# Editing a nanobody against a nucleotidyltransferase domain

The starting design is a 119-residue nanobody whose CDR3 loop lies along a strand of its target, a polymerase beta nucleotidyltransferase domain-containing protein from Bacteroidota.

Target: MIKLSIPPQKHFDHYLFGSILYSENPSDIDIAIIYDKKFISLQDAIHYRHKLIERLSEFTPLEIDTILLSKEEEIEVEFLSNAKHLKI

Starting design: QLQLVESGGGLVQPGGSLRLSCEASGSTSRIRFTAWYRQAPGKQRELVAWILTSGAIRYADSVKGRFTISRDNAKNTVYLQMNSLRPEDTAIYYCAAGRRGFSFSDLHWGKGTPVTVSS

Structure prediction before any mutation:
Amino acid sequence: MIKLSIPPQKHFDHYLFGSILYSENPSDIDIAIIYDKKFISLQDAIHYRHKLIERLSEFTPLEIDTILLSKEEEIEVEFLSNAKHLKI
Amino acid sequence: QLQLVESGGGLVQPGGSLRLSCEASGSTSRIRFTAWYRQAPGKQRELVAWILTSGAIRYADSVKGRFTISRDNAKNTVYLQMNSLRPEDTAIYYCAAGRRGFSFSDLHWGKGTPVTVSS
């Protein structure tokens, strides 16, 4: 599936990154999940990630690899701002 | 199961150079993210640089142009070449790594290697 849609989830943002943005034959799907830790605990963010992977796995045979970070962690490390990404 | 061992720290004069190494062992096959952090006495730990297996690299503004991060996949080792060292670079330098599916709240950490820049 070359288009991947994630239903909006309050206090979460989702970004594609990695080879799927450049290749017609990517080996996996990389998703960065950013949560707002003012409202979402780390444990709840991890739980949401597991459910999201289960849901998305129904639409693709590719392995889904996620990276989880809070908004504050992204400000500190600039993971997405230094990589090509697509908000989904 | 993943272990990170830093080495290469020491005492150096201002303007000098050091090369830090972070050797990974154990469950290394899925490492995606490796970073150097540092912590000076009485200060919060701060990012210095990170590298992805894709080749993407980020430096903190305070070290741009002076430090270089690199990786040798055959040795499972990430390096930090530190040039033009200043007293404010004095800190314990920590290696951190994330495997596939990691969160930034749950990185694997080494024990650190001290660097002192003093005349």
């Amino acid at each position: 599936m070359i288009k991947l849609s994630i239903p909006p989830q309050k206090h979460f943002d989702h970004y594609l990154f990695g080879s799927i943005l450049y290749s017609e034959n990517p080996s996996d799907i990389d998703i960065a999940i950013i949560y707002d830790k003012k409202f979402i605990s780390l444990q709840d963010a991890i739980h949401y990630r597991h459910k999201l992977i289960e849901r998305l796995s129904e639409f693709t045979p590719l392995e889904i690899d996620t990276i989880l970070l809070s908004k504050e962690e992204e400000i500190e490390v600039e993971f997405l701002s230094n990589a090509k990404h697509l908000k989904i | 199961q993943l272990q990170l061992v830093e080495s290469g720290g020491g005492l150096v004069q201002p303007g000098g150079s050091l090369r830090l190494s972070c050797e990974a062992s154990g469950s290394t096959s899925r490492i995606r993210f490796t970073a150097w952090y540092r912590q000076a006495p009485g200060k919060q730990r701060e990012l210095v640089a990170w590298i992805l297996t894709s080749g993407a690299i980020r430096y903190a503004d305070s070290v741009k142009g002076r430090f270089t991060i690199s990786r040798d996949n055959a040795k499972n080792t990430v390096y930090l070449q530190m040039n033009s060292l200043r007293p404010e670079d004095t800190a314990i330098y920590y290696c951190a790594a994330g495997r596939r599916g990691f969160s930034f709240s749950d990185l694997h950490w080494g024990k650190g290697t001290p660097v002192t820049v003093s005349s």

Numbering runs sequentially along each chain, without an antibody scheme. Binder G101, F102 and F104 pair backbone to backbone with target T66 and L68. Binder arginines reach the target's acidic D28, D30, E63 and D65, while CDR2 covers target V77, E78, F79 and N82.

Nothing here is measured: every structure and outcome is a computed prediction. Each variant is built on, and compared with, the best design so far, called the template.

## W50->M, R58->H and F104->N

Q: Binder W50 rests on target V77, F79 and N82, binder R58 pairs with target E78, and binder F104 nestles among target I67, L69, E73, V77 and F79. Should W50->M, R58->H and F104->N together worsen binding?

A: Yes, predicted binding is far worse, and no reliable pose emerges. Losing two aromatic rings probably uncovers the hydrophobic patch, though no single edit can be blamed.

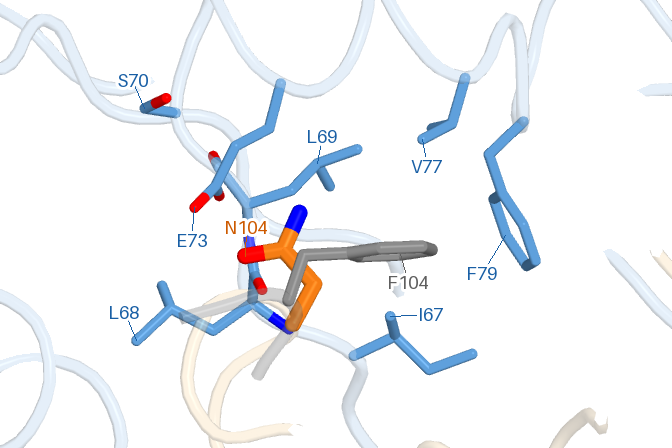
F104->N overlaid on the earlier pose near target I67, L69, V77 and F79, with the old side chain gray, the new orange and target residues blue. These views use one predicted model apiece and draw its polar contacts as dashes; a bond that most other predictions lack is treated as absent in the text.

## R58->K

Q: Binder R58 forms a salt bridge with target E78 and touches target N82. Would you expect R58->K to loosen the hold?

A: No, the modelled hold is about the same, and the template stays. Lysine keeps both interactions, presumably because it too is long and positive.

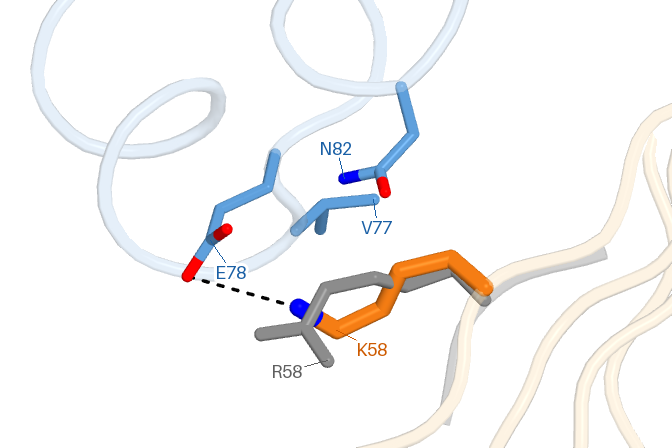
R58->K beside target V77, E78 and N82.

## R30->Y, R58->T and S103->F

Q: Binder R30 and R58 pair with target E63 and E78 respectively, and binder S103 touches target L68. Is the binder improved by R30->Y, R58->T and S103->F?

A: It appears not; predicted binding worsens greatly. The binder cannot be placed with confidence. Lost salt bridges or a bulky ring beside the strand could each be responsible.

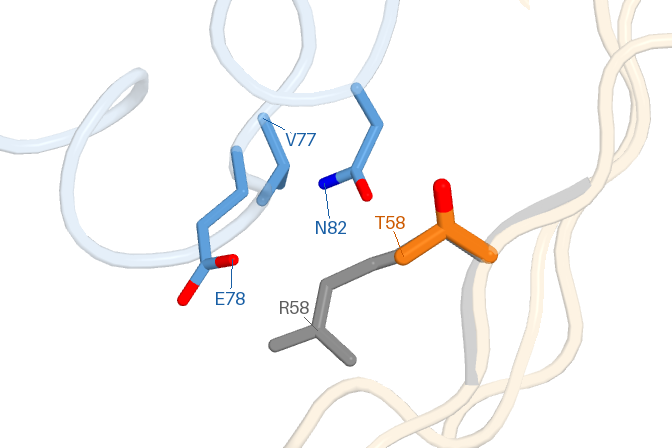
R58->T overlaid on the earlier pose near target V77, E78 and N82.

## T53->Y

Q: Binder T53, in CDR2, makes no lasting target contact. In which direction does T53->Y shift affinity?

A: Upward; predicted affinity rises, and this variant becomes the template. Tyrosine lies against target F17 and F79, suggesting that its ring reaches aromatic surface that threonine cannot. Other contacts rearrange, with binder F33 now meeting target V77.

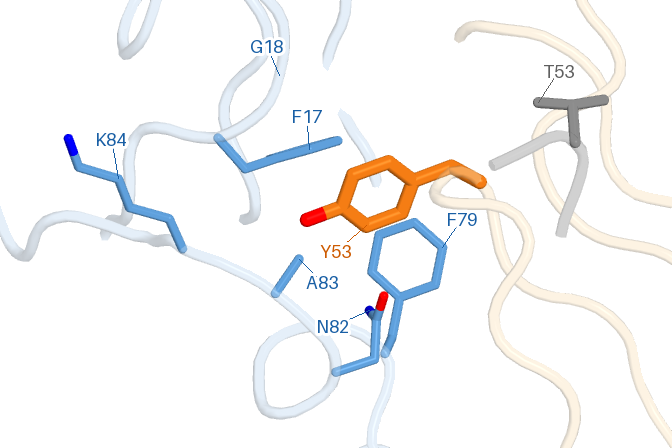
T53->Y near target F17 and F79, with the old binder overlaid on the new pose.

## R30->K

Q: Binder R30, in CDR1, forms a salt bridge with target E63. Does R30->K strengthen the hold?

A: No, computed binding stays roughly where it is, and the template stands. Lysine finds no steady partner, so that bridge seems to contribute little.

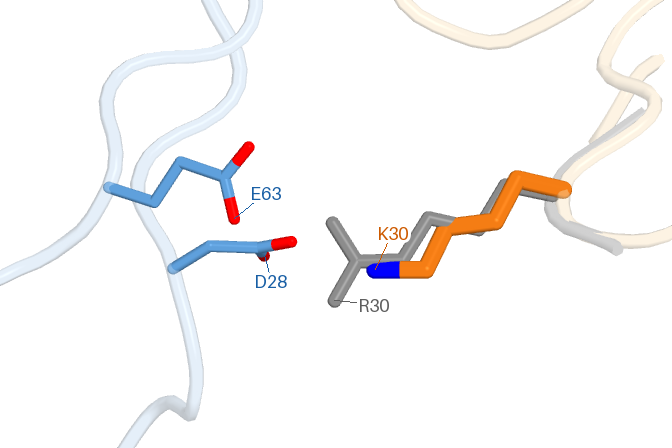
R30->K with target D28 and E63.

## R30->E, R32->K and F102->N

Q: Binder R30 pairs with target E63, and binder R32 with target D30 and D65. Binder F102 leans on target I67, its backbone bonding to target R49 and L68. Do R30->E, R32->K and F102->N improve, impair or maintain binding?

A: They are predicted to impair it severely, leaving no dependable pose. A negative charge facing acidic residues, altered salt bridges and a lost ring are all plausible causes.

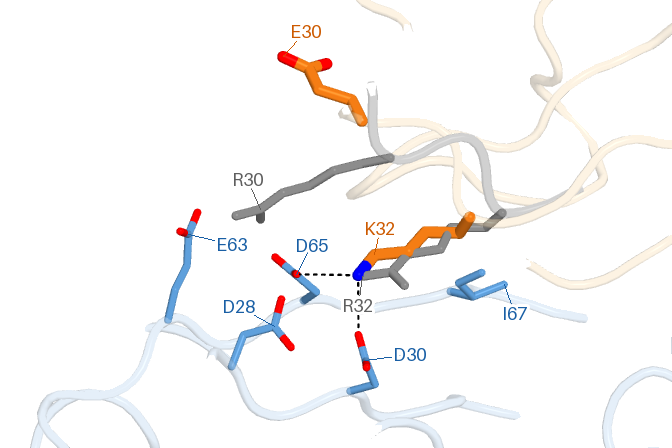
R32->K and R30->E with target D28, D30, E63 and D65.

## G101->A

Q: The backbone of binder G101 hydrogen-bonds to target R49, D65 and T66. Should the G101->A variant bind worse than the template?

A: Yes, it is expected to bind far worse, with no convincing placement. A methyl group may disturb this close, polar pairing while offering no hydrogen bond in return.

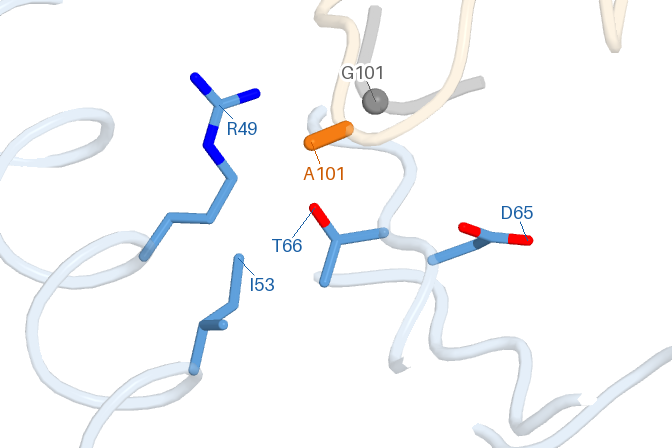
G101->A among target R49, I53, D65 and T66.

## R58->N

Q: Binder R58 still pairs with target E78. Would you expect R58->N to loosen the hold?

A: Yes, the modelled hold loosens, so the edit is dropped. Asparagine hydrogen-bonds to the target's N82 and V77 backbone, but the salt bridge disappears and binder Y53 leaves target F17. A short, neutral side chain apparently cannot replace a long, charged one.

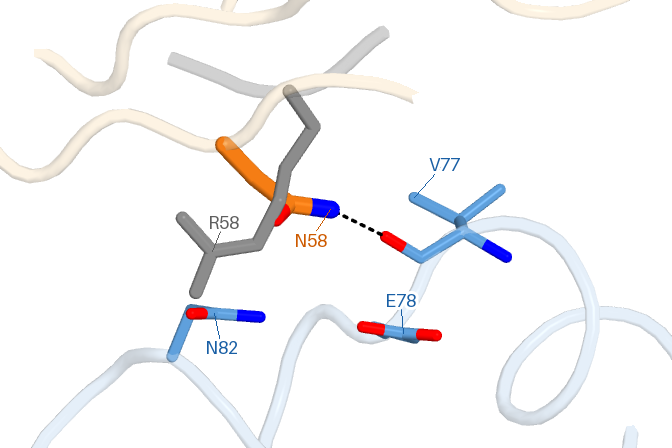
R58->N beside target V77, E78 and N82.

## Y53->H

Q: Binder Y53 lies against target F17 and F79. Is the binder improved by Y53->H?

A: It appears not; predicted binding falls sharply, and tyrosine stays. Histidine makes no stable contact, and binder S54 loses its hydrogen bond to target N82. The smaller, more polar ring may suit this surface poorly.

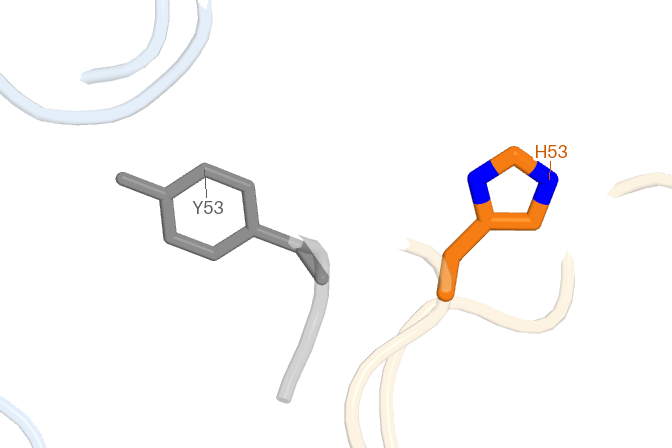
Y53->H, with the old binder overlaid on the new pose and no target residue near enough to draw.

## R58->K, G101->N and S103->A

Q: Binder R58 pairs with target E78, binder G101 bonds to target R49, D65 and T66, and binder S103 touches target L68. Which way do R58->K, G101->N and S103->A shift affinity?

A: Upward in the prediction, and all three enter the template. Binder K58 touches target E78 and N82, and binder A103 stays on target L68. Asparagine preserves the backbone bonds and adds hydrogen bonds to target T66, so glycine is not obligatory. Those bonds, unavailable to alanine, may explain the gain, but this variant does not isolate them.

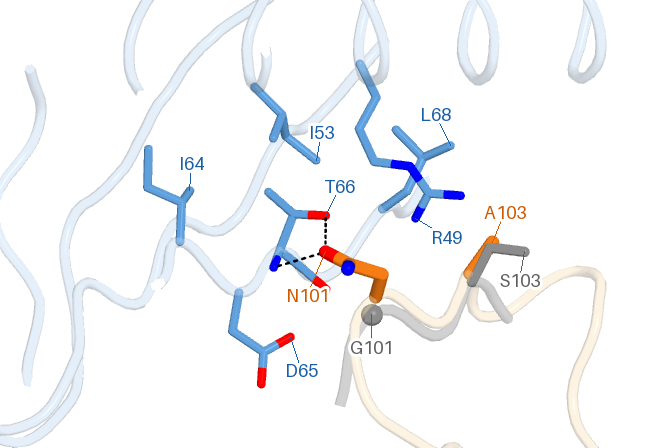
G101->N and S103->A with target R49, D65, T66 and L68.

## A103->K

Q: Binder A103 sits against target L68. Does A103->K strengthen the hold?

A: No, computed binding gets much weaker, and alanine stays. Lysine trades that contact for target L42 and a salt bridge with target E73, which loses contacts with binder F104 and S105. The new bridge seems to cost the loop its fit.

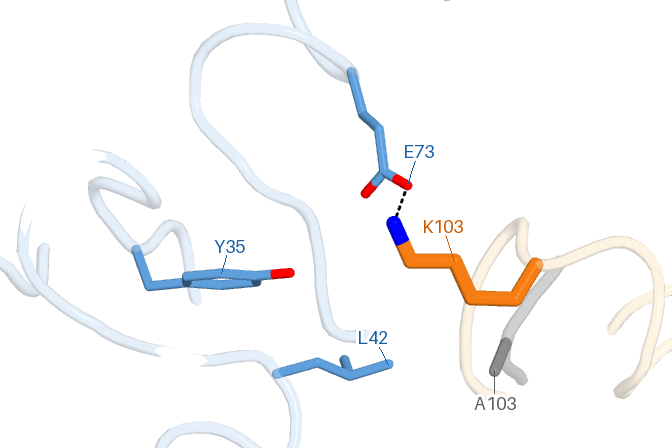
A103->K near target Y35, L42 and E73, with the old binder overlaid on the new pose.

## Y53->S

Q: In this template, binder Y53 hydrogen-bonds to target D30. Does Y53->S improve, impair or maintain binding?

A: It is predicted to maintain it, and the template is retained. Serine has no regular contact. Tyrosine may matter less now that it no longer rests on the target's aromatic rings.

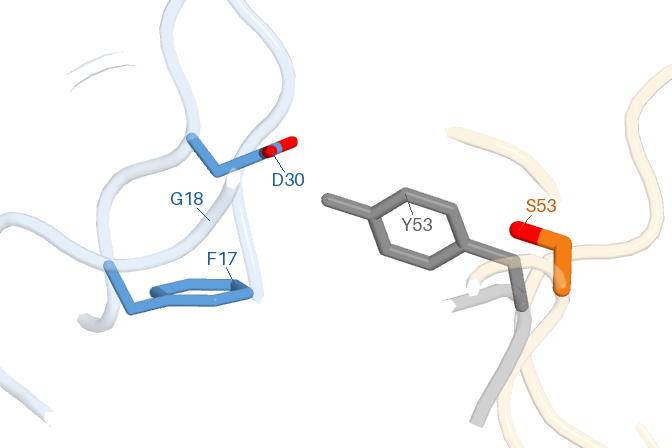
Y53->S with target F17, G18 and D30.

## F102->H

Q: Binder F102 covers target I67, its backbone bonding to target R49 and L68. Should the F102->H variant bind worse?

A: Yes, predicted binding is far worse, without a trustworthy pose. Target I67 probably needs a hydrophobic partner, which also fits the variant containing F102->N.

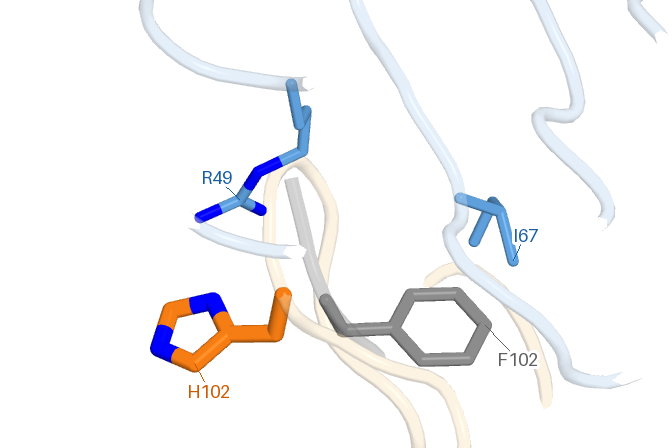
F102->H beside target R49 and I67.

## F104->I

Q: Binder F104 contacts target I67, L69, E73, V77 and F79. Would you expect F104->I to loosen the hold?

A: No, the modelled hold is essentially unchanged, and the template keeps phenylalanine. Isoleucine misses target F79 but retains the rest, including backbone pairing with target L68. Hydrophobic bulk seems to matter more here than aromaticity.

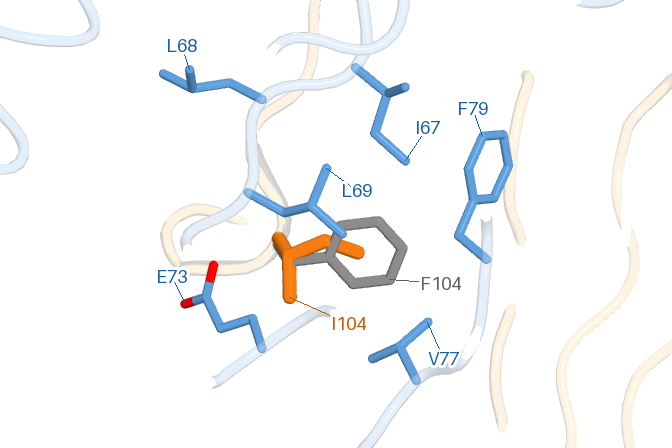
F104->I among target I67, L69, V77 and F79.

## F33->L

Q: Binder F33, in CDR1, has no consistent target contact in this template. Is the binder improved by F33->L?

A: It appears so; predicted binding improves, and leucine joins the template. It makes no steady contact either, and some are lost elsewhere, including binder F102's bond to target R49. The contacts do not explain this gain.

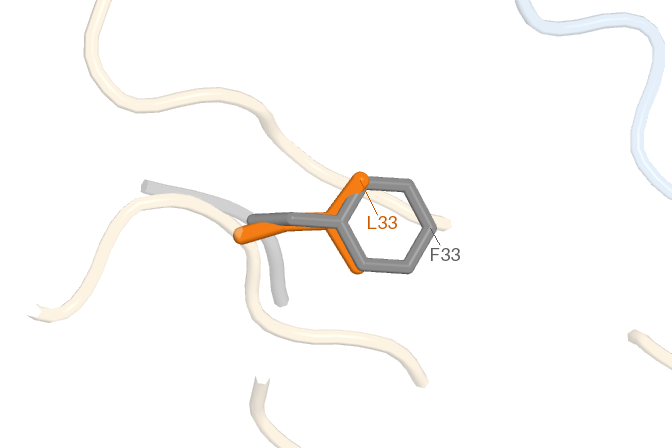
F33->L, with no target residue near enough to draw.

## R30->N, R100->F and S105->G

Q: Binder R30 only grazes target E63. Binder R100 forms a salt bridge with that glutamate and touches target D65, and binder S105's backbone bonds to target E73. Which way do R30->N, R100->F and S105->G shift affinity?

A: Neither; predicted affinity is about the same, and the template stays. Asparagine has no steady partner, phenylalanine lies across target E63, I64 and D65, and glycine keeps the backbone bond. New packing may offset the lost charge.

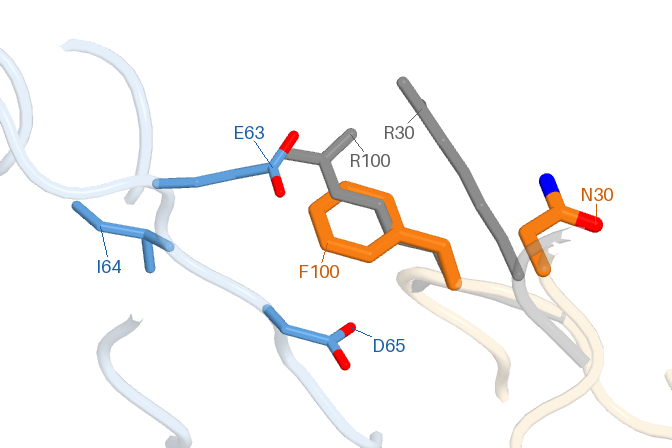
R100->F and R30->N with target E63, I64 and D65.

## What this target wants

The best design carries F33->L, T53->Y, R58->K, G101->N and S103->A. It is predicted to bind far better than the start, with a confidently modelled interface.

Final design: QLQLVESGGGLVQPGGSLRLSCEASGSTSRIRLTAWYRQAPGKQRELVAWILYSGAIKYADSVKGRFTISRDNAKNTVYLQMNSLRPEDTAIYYCAAGRRNFAFSDLHWGKGTPVTVSS

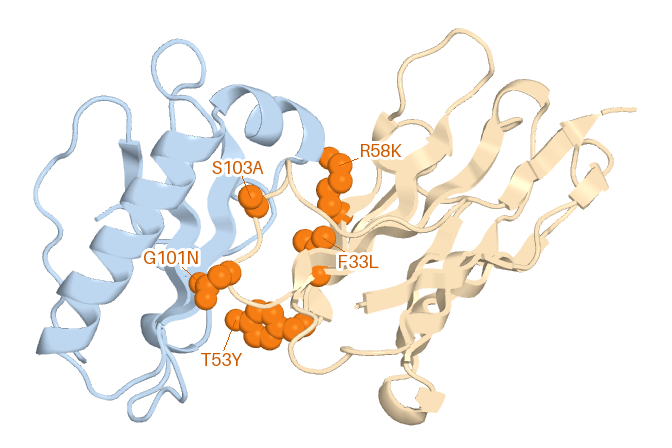
The final complex, with the target pale blue, the binder pale orange and side chains changed from the start as orange spheres.

The predictions favor a CDR3 that pairs its backbone with target T66 and L68. On the binder, that goes with phenylalanine at 102, a hydrophobic phenylalanine or isoleucine at 104, and asparagine at 101 alongside a small residue at 103.

Around this core, they favor a long, positive side chain at binder 58, facing target E78. Binder W50 covers target F79 and binder R32 meets the acidic cluster, though neither is tested alone. Leucine at binder 33 helps for unclear reasons, tyrosine at 53 helps depending on context, and positions 30, 100 and 105 tolerate some change.

The predictions disfavor binders with alanine at 101, histidine at 53 or 102, asparagine at 58, or lysine at 103, even when the edit brings a new hydrogen bond or salt bridge.